Design review of a minibinder against a DUF177 protein

The target is a DUF177 domain-containing protein from Terrabacteria group bacterium ANGP1.

Target sequence: MRVNIGPLLADRGAIRTVAYSEWVEPPAEDATLLQPVMGELVLAGTGRSVCLTGRLRTRLSLDCGACLAGYEHPLEFAVAEEFRRAAPFSAAGAGGERELDSDDFVVPVGPDDTFDLTEVVRQHLVLALPIAPRCREDCRGLCATCGADLNLGSCACAGRPADARRRLGAPGPAVRPGRRLTKKE

Starting binder: QREIERAKRKFKKVFKRIYAYARRRYGKGNPKFYKQFRRLFRKYFKKIQARFPDERLEREFRRLLRQ

In silico complex, binder last:
């Protein structure tokens, strides 16, 4: 979805509301959208630039980093960008070490005065994605011994360390030549 | 401090995520790949800097950007 900001650049104080609702490409290989990314976005002219602001929401299917179960992760995130027409020669003076400032984050638009809103939304979704997803804050994960989901109860493996080693797959390798498949690749 | 080390680890994970995203979207040979990767990573760093204003974190940010 491309948006033309030319009218907003020409008319100071102009405001445009976008009712956003799109299926976007997944933000990561291990994340799946369960609904469109949706919400309201506002474009506002500030003179020589246009500010995009708003909040979006979606639901993702993620794998819990502790118990490995697939779970539904509701996600709400803010979008904030600033757009300006590209200078004929931009960014050339940014050599060396310098502090970040607001102009470093302004997105240039080409001579057609358009930007790809779908890509902007996708980029903000990537930034909003949880780094260490958990199905719940106090997820207990899997039992290292038997692989039981400790969120569903406890297991009796505390008294059987030898079985724990067997169940983890480590005990088998010394006596189990069934691992011949690993040599094909 | 412990908070700074936690922020550094999170920062490196986000670096990898943004890199993988940009590589998937633009491909490694596309000039837009590094431009978009750097912009997104700088945007994330600004959020971290506002929360944890620390010179050590800024040095790590610059080190990662030079790669």

All structures and outcomes here are computed predictions, with no experiment behind them.

The first design makes F52L in a binder loop and scores below the start. Leucine keeps the site hydrophobic without the ring, but neither version is placed reliably on the target, so contacts cannot explain the drop.

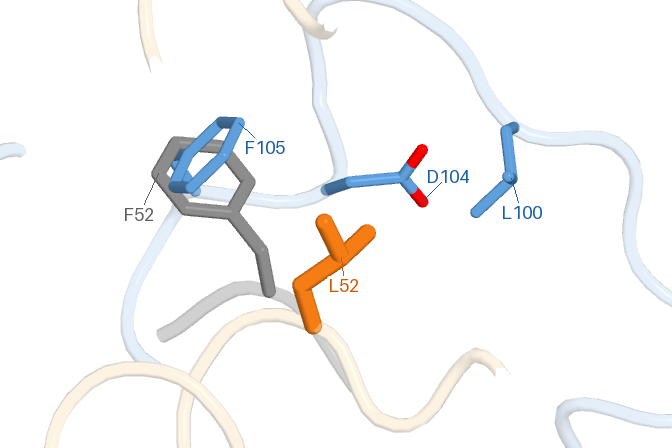
F52L near target Leu100, Asp104 and Phe105, with the old binder overlaid on the new pose, the old side chain gray, the new one orange and target residues blue. The close-ups each come from a single predicted structure, whose polar contacts are dashed; the text goes by what most predictions agree on, which may be fewer bonds.

Combining K13I in the binder's first helix with K43Y and F45Y in its second is expected to hurt. Two positive charges are lost, but the binding mode remains uncertain, and the start stays the running best.

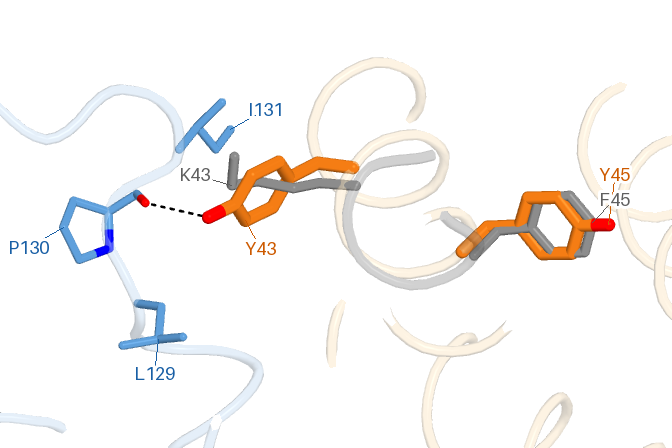
K43Y and F45Y near target Leu129, Pro130 and Ile131, with the old binder overlaid on the new pose.

Q36E in the second helix and R62Q in the third score about level with the start and are not kept. Binder Glu36 hydrogen-bonds to target Gln123, with no evident net benefit, while binder Gln62 makes no lasting contact.

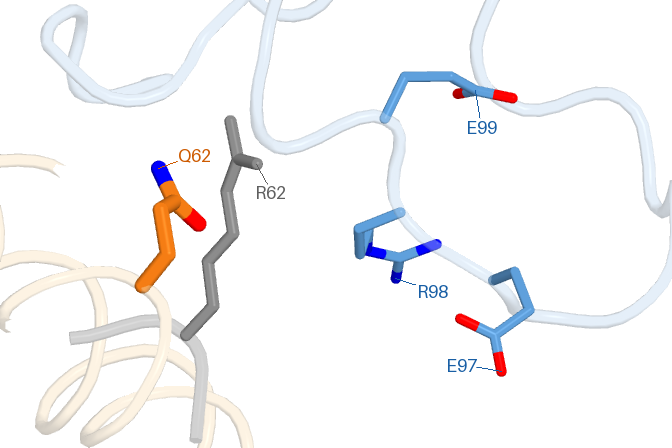
R62Q with target Glu97, Arg98 and Glu99.

F61Y, in the third helix, scores above the start and becomes the running best. The ring gains a hydroxyl but has no steady partner on the target, leaving the gain unexplained.

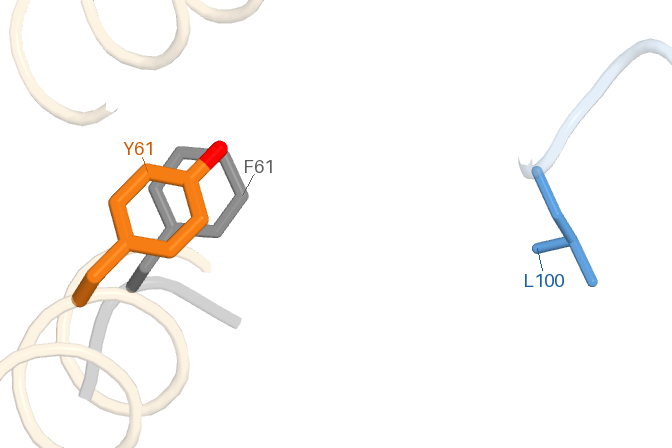
F61Y with target Leu100.

Adding K32E and K35R in the second helix is expected to help, and both carry forward. Neither position consistently touches the target before or after. Reducing the binder's large positive charge may contribute, although the two substitutions are not tested separately.

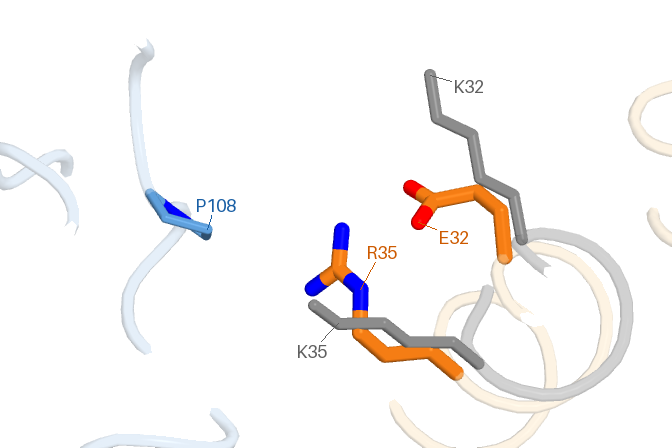
K35R and K32E with target Pro108.

With R25Q and Y26F in the first helix and F41L in the second, the next design scores far below the running best. Binder Arg25 had formed a salt bridge with target Glu119, and binder Tyr26 had hydrogen-bonded to target Glu119 and Gln123. Removing both the charge and the hydroxyl may be why the binder no longer docks convincingly. Binder Phe41 had no steady target contact, but could matter to the fold.

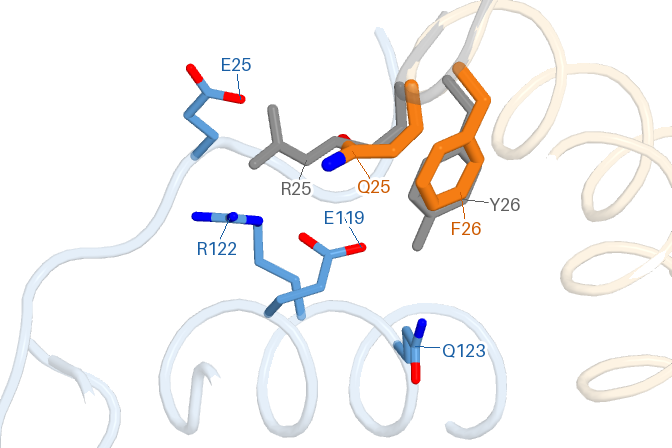
R25Q and Y26F, overlaid on the earlier pose, with target Glu119, Arg122 and Gln123.

Y44L, in the second helix, is expected to hurt. The tyrosine grazes target Leu127 and Ile131, whereas leucine grazes only the former. New contacts elsewhere, including binder Lys43 against target Phe105, do not compensate, so the larger ring may fill this site better or support the binder's own packing.

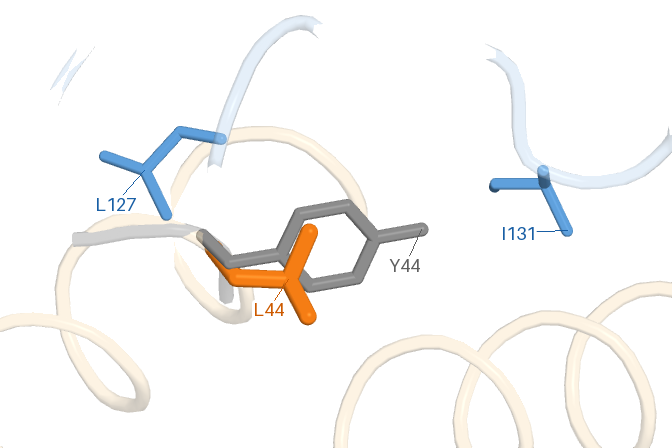
Y44L with target Leu127 and Ile131.

K10P and Y21L in the first helix, together with R42Y in the second, are expected to hurt greatly. Binder Lys10 had rested against target Ile131, and binder Arg42 against target Phe105. Binder Tyr21 had both hydrogen-bonded to target Glu119 and packed against target Val126. The variant has no dependable placement. Leucine cannot make that hydrogen bond and proline tends to break helices, but any of the three changes could be responsible.

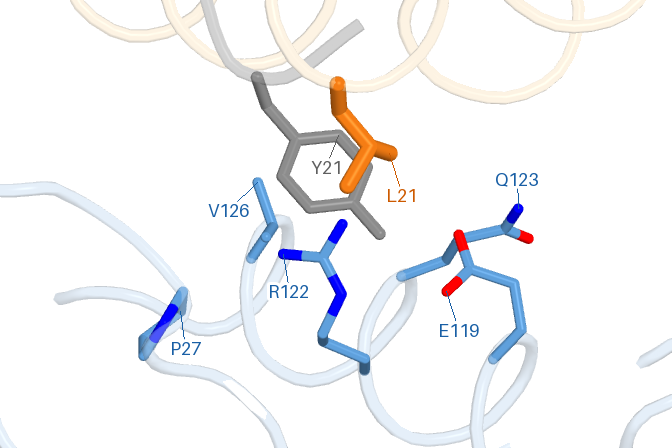
Y21L with target Glu119, Arg122, Gln123 and Val126.

A design carrying R17K and R25Y in the first helix and Y44R in the second scores far below the running best, and its position on the target becomes uncertain. Binder Arg17 had hydrogen-bonded to the backbone of target Leu129 and Pro130, an arrangement the shorter lysine may not reproduce. The changes also remove the charge facing target Glu119 and put one where tyrosine had brushed hydrophobic target Leu127 and Ile131.

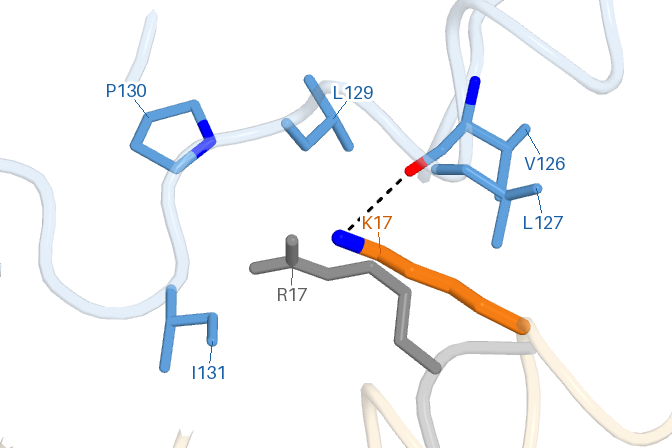
R17K with target Leu129, Pro130 and Ile131.

R25Y returns with K13L in the first helix and R39Y in the second, and the set scores below the running best. Binder Leu13 lies against target Ile131, as the lysine did. Binder Tyr25 gives up target Glu119 for hydrogen bonds to target Glu25 and the Pro26 backbone, while binder Tyr21 switches from target Glu119 to Arg122. Binder Tyr39 meets target Phe105 and Val107, but trades the salt bridge with target Glu81 for a hydrogen bond and loses the bond to target Gln123. These neutral contacts may be worth less than the two charge pairs they replace.

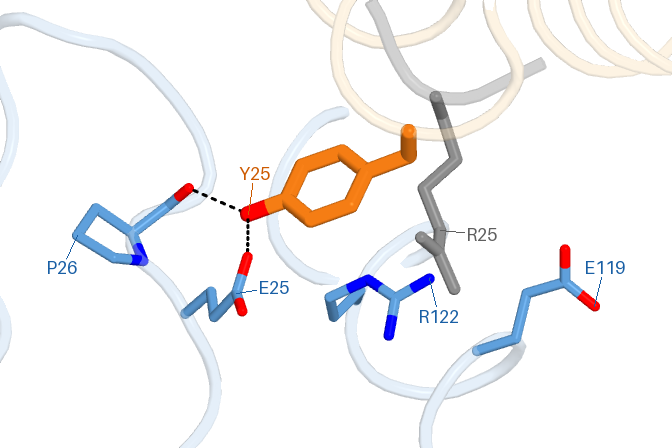
R25Y with target Glu25, Pro26, Glu119 and Arg122.

K13Q, R24E and R25F, all in the first helix, are expected to hurt badly. The original side chains had, respectively, packed against target Ile131, hydrogen-bonded to the target Pro27 backbone and paired with target Glu119. No reliable pose remains, plausibly because glutamate and phenylalanine are poor stand-ins for arginines facing hydrogen-bond acceptors and negative charge.

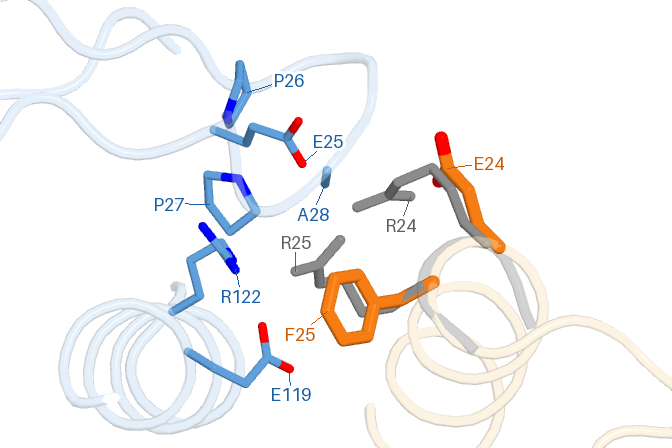
R25F and R24E, overlaid on the earlier pose, with target Glu25, Pro27 and Glu119.

On its own, Y26N in the first helix scores below the running best. Asparagine keeps neither of the tyrosine's hydrogen bonds to target Glu119 and Gln123, probably because it is too short. Other contacts rearrange, with binder Gln36 moving from target Gln123 to Glu119. Polarity alone appears insufficient here.

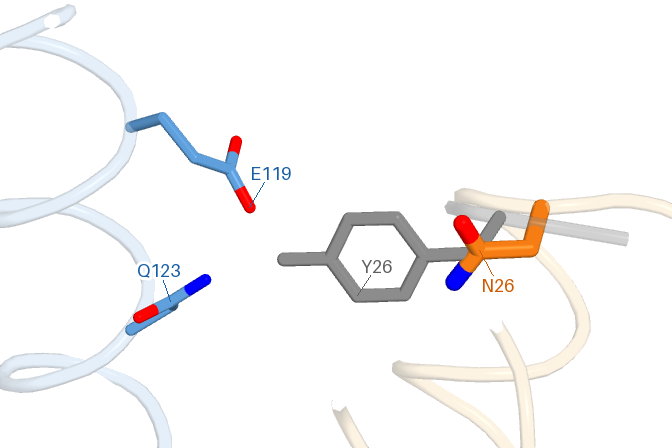
Y26N with target Glu119 and Gln123.

The first-helix substitutions F11L, V14A and K16D score far above the running best, and all are kept. Binder positions 11 and 16 have no steady target contact in either form, and binder Ala14 only brushes target Ile131, against which the valine had packed. Elsewhere, binder Arg25 gains a salt bridge to target Glu25 while losing its packing against target Glu119, and binder Lys43 settles against target Phe105. The benefit may be indirect, through helix seating or overall charge, and cannot be assigned to one substitution.

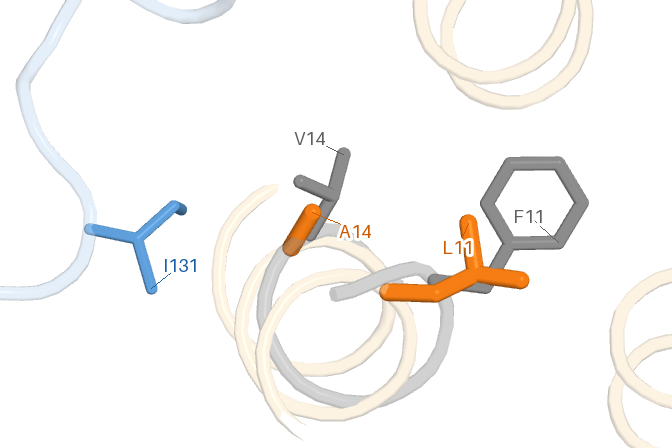
V14A and F11L with target Ile131.

F15H in the first helix, with Q36T and K46E in the second, is expected to help and gives the new running best. Binder position 15 stays off the interface. Binder Thr36 only grazes target Gln123, losing the glutamine's hydrogen bond, while binder Glu46 packs against target Phe105 more fully than the lysine did. Binder Tyr21 gains a bond to target Gln123, and binder Tyr26 loses its bond to target Glu119. Binder Arg25 leaves target Glu25 to pack against Glu119 again. Which change matters most is unresolved.

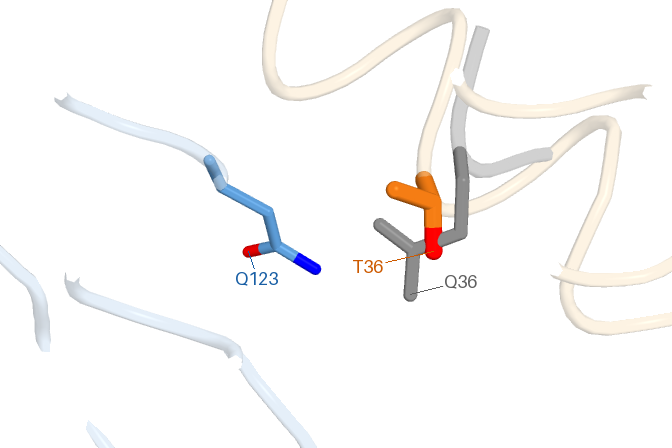
Q36T with target Gln123.

L40Y, in the second helix, scores far below the running best. The leucine sits against target Gln123 and Leu127, and with tyrosine the binder has no trustworthy pose. The site is probably too tight for a bulkier ring with a polar tip.

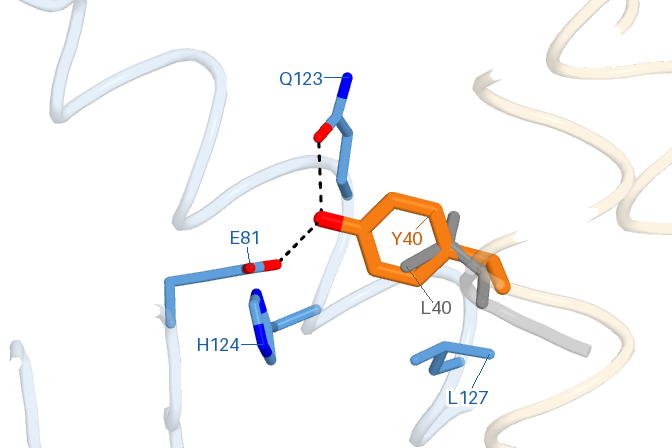
L40Y with target Glu81, Gln123, His124 and Leu127.

K47R, also in the second helix, is expected to make little difference and is not kept. Both side chains are long and positive, and both only skim target Leu127.

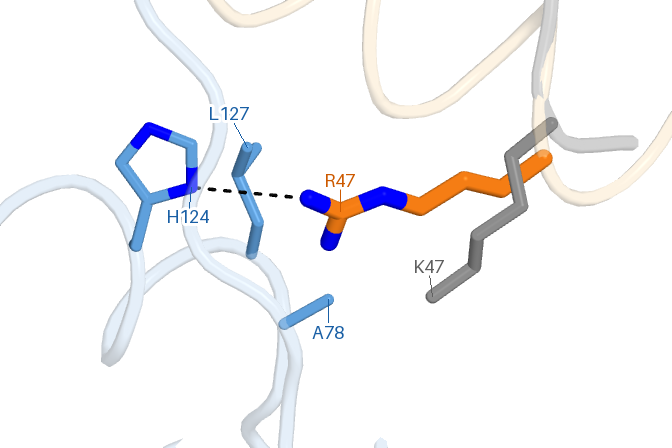
K47R with target Ala78, His124 and Leu127.

The best design overall carries F11L, V14A, F15H, K16D, K32E, K35R, Q36T, K46E and F61Y. It scores far above the start, and its interface is confidently predicted.

Final binder: QREIERAKRKLKKAHDRIYAYARRRYGKGNPEFYRTFRRLFRKYFEKIQARFPDERLEREYRRLLRQ

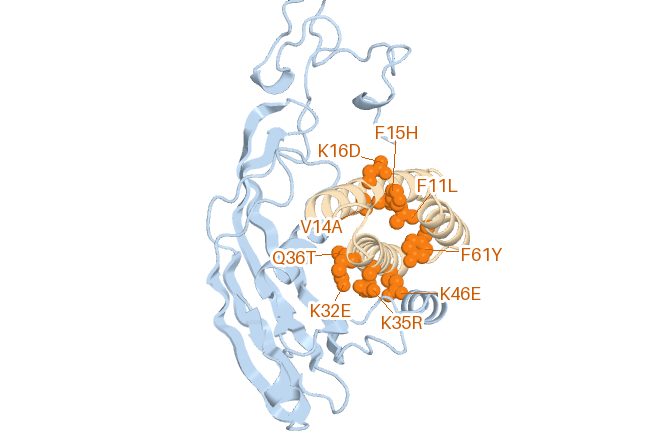
The final complex, with the target pale blue, the binder pale orange and side chains that differ from the start as orange spheres.

The predictions favor a binder that presents two helices to this target. On the first, they favor Arg17 reaching the backbone of target Leu129 and Pro130, Tyr21 bonding to target Glu119 and Gln123, Arg24 meeting the target Pro27 backbone, and Arg25 pairing with target Glu119. Binder Lys13 and Ile18 add packing against target Ile131 and Leu127, respectively.

On the second helix, they favor a compact hydrophobic Leu40 against target Gln123 and Leu127, with long positive side chains around it: binder Arg39 and Lys43 for target Glu81, and binder Arg38 for target Asp104. Binder Arg39, Arg42, Lys43 and Glu46 together cover target Phe105, and binder Arg35 rests on target Pro108.

Single substitutions argue most directly against enlarging binder Leu40 to tyrosine or shrinking binder Tyr26 and Tyr44. Grouped ones argue, less specifically, against proline in the first helix and against replacing binder Tyr21 or the interface arginines. The predicted gains come from changes at the rim of the interface or away from it, several of which lower the binder's net positive charge while leaving those arginines in place.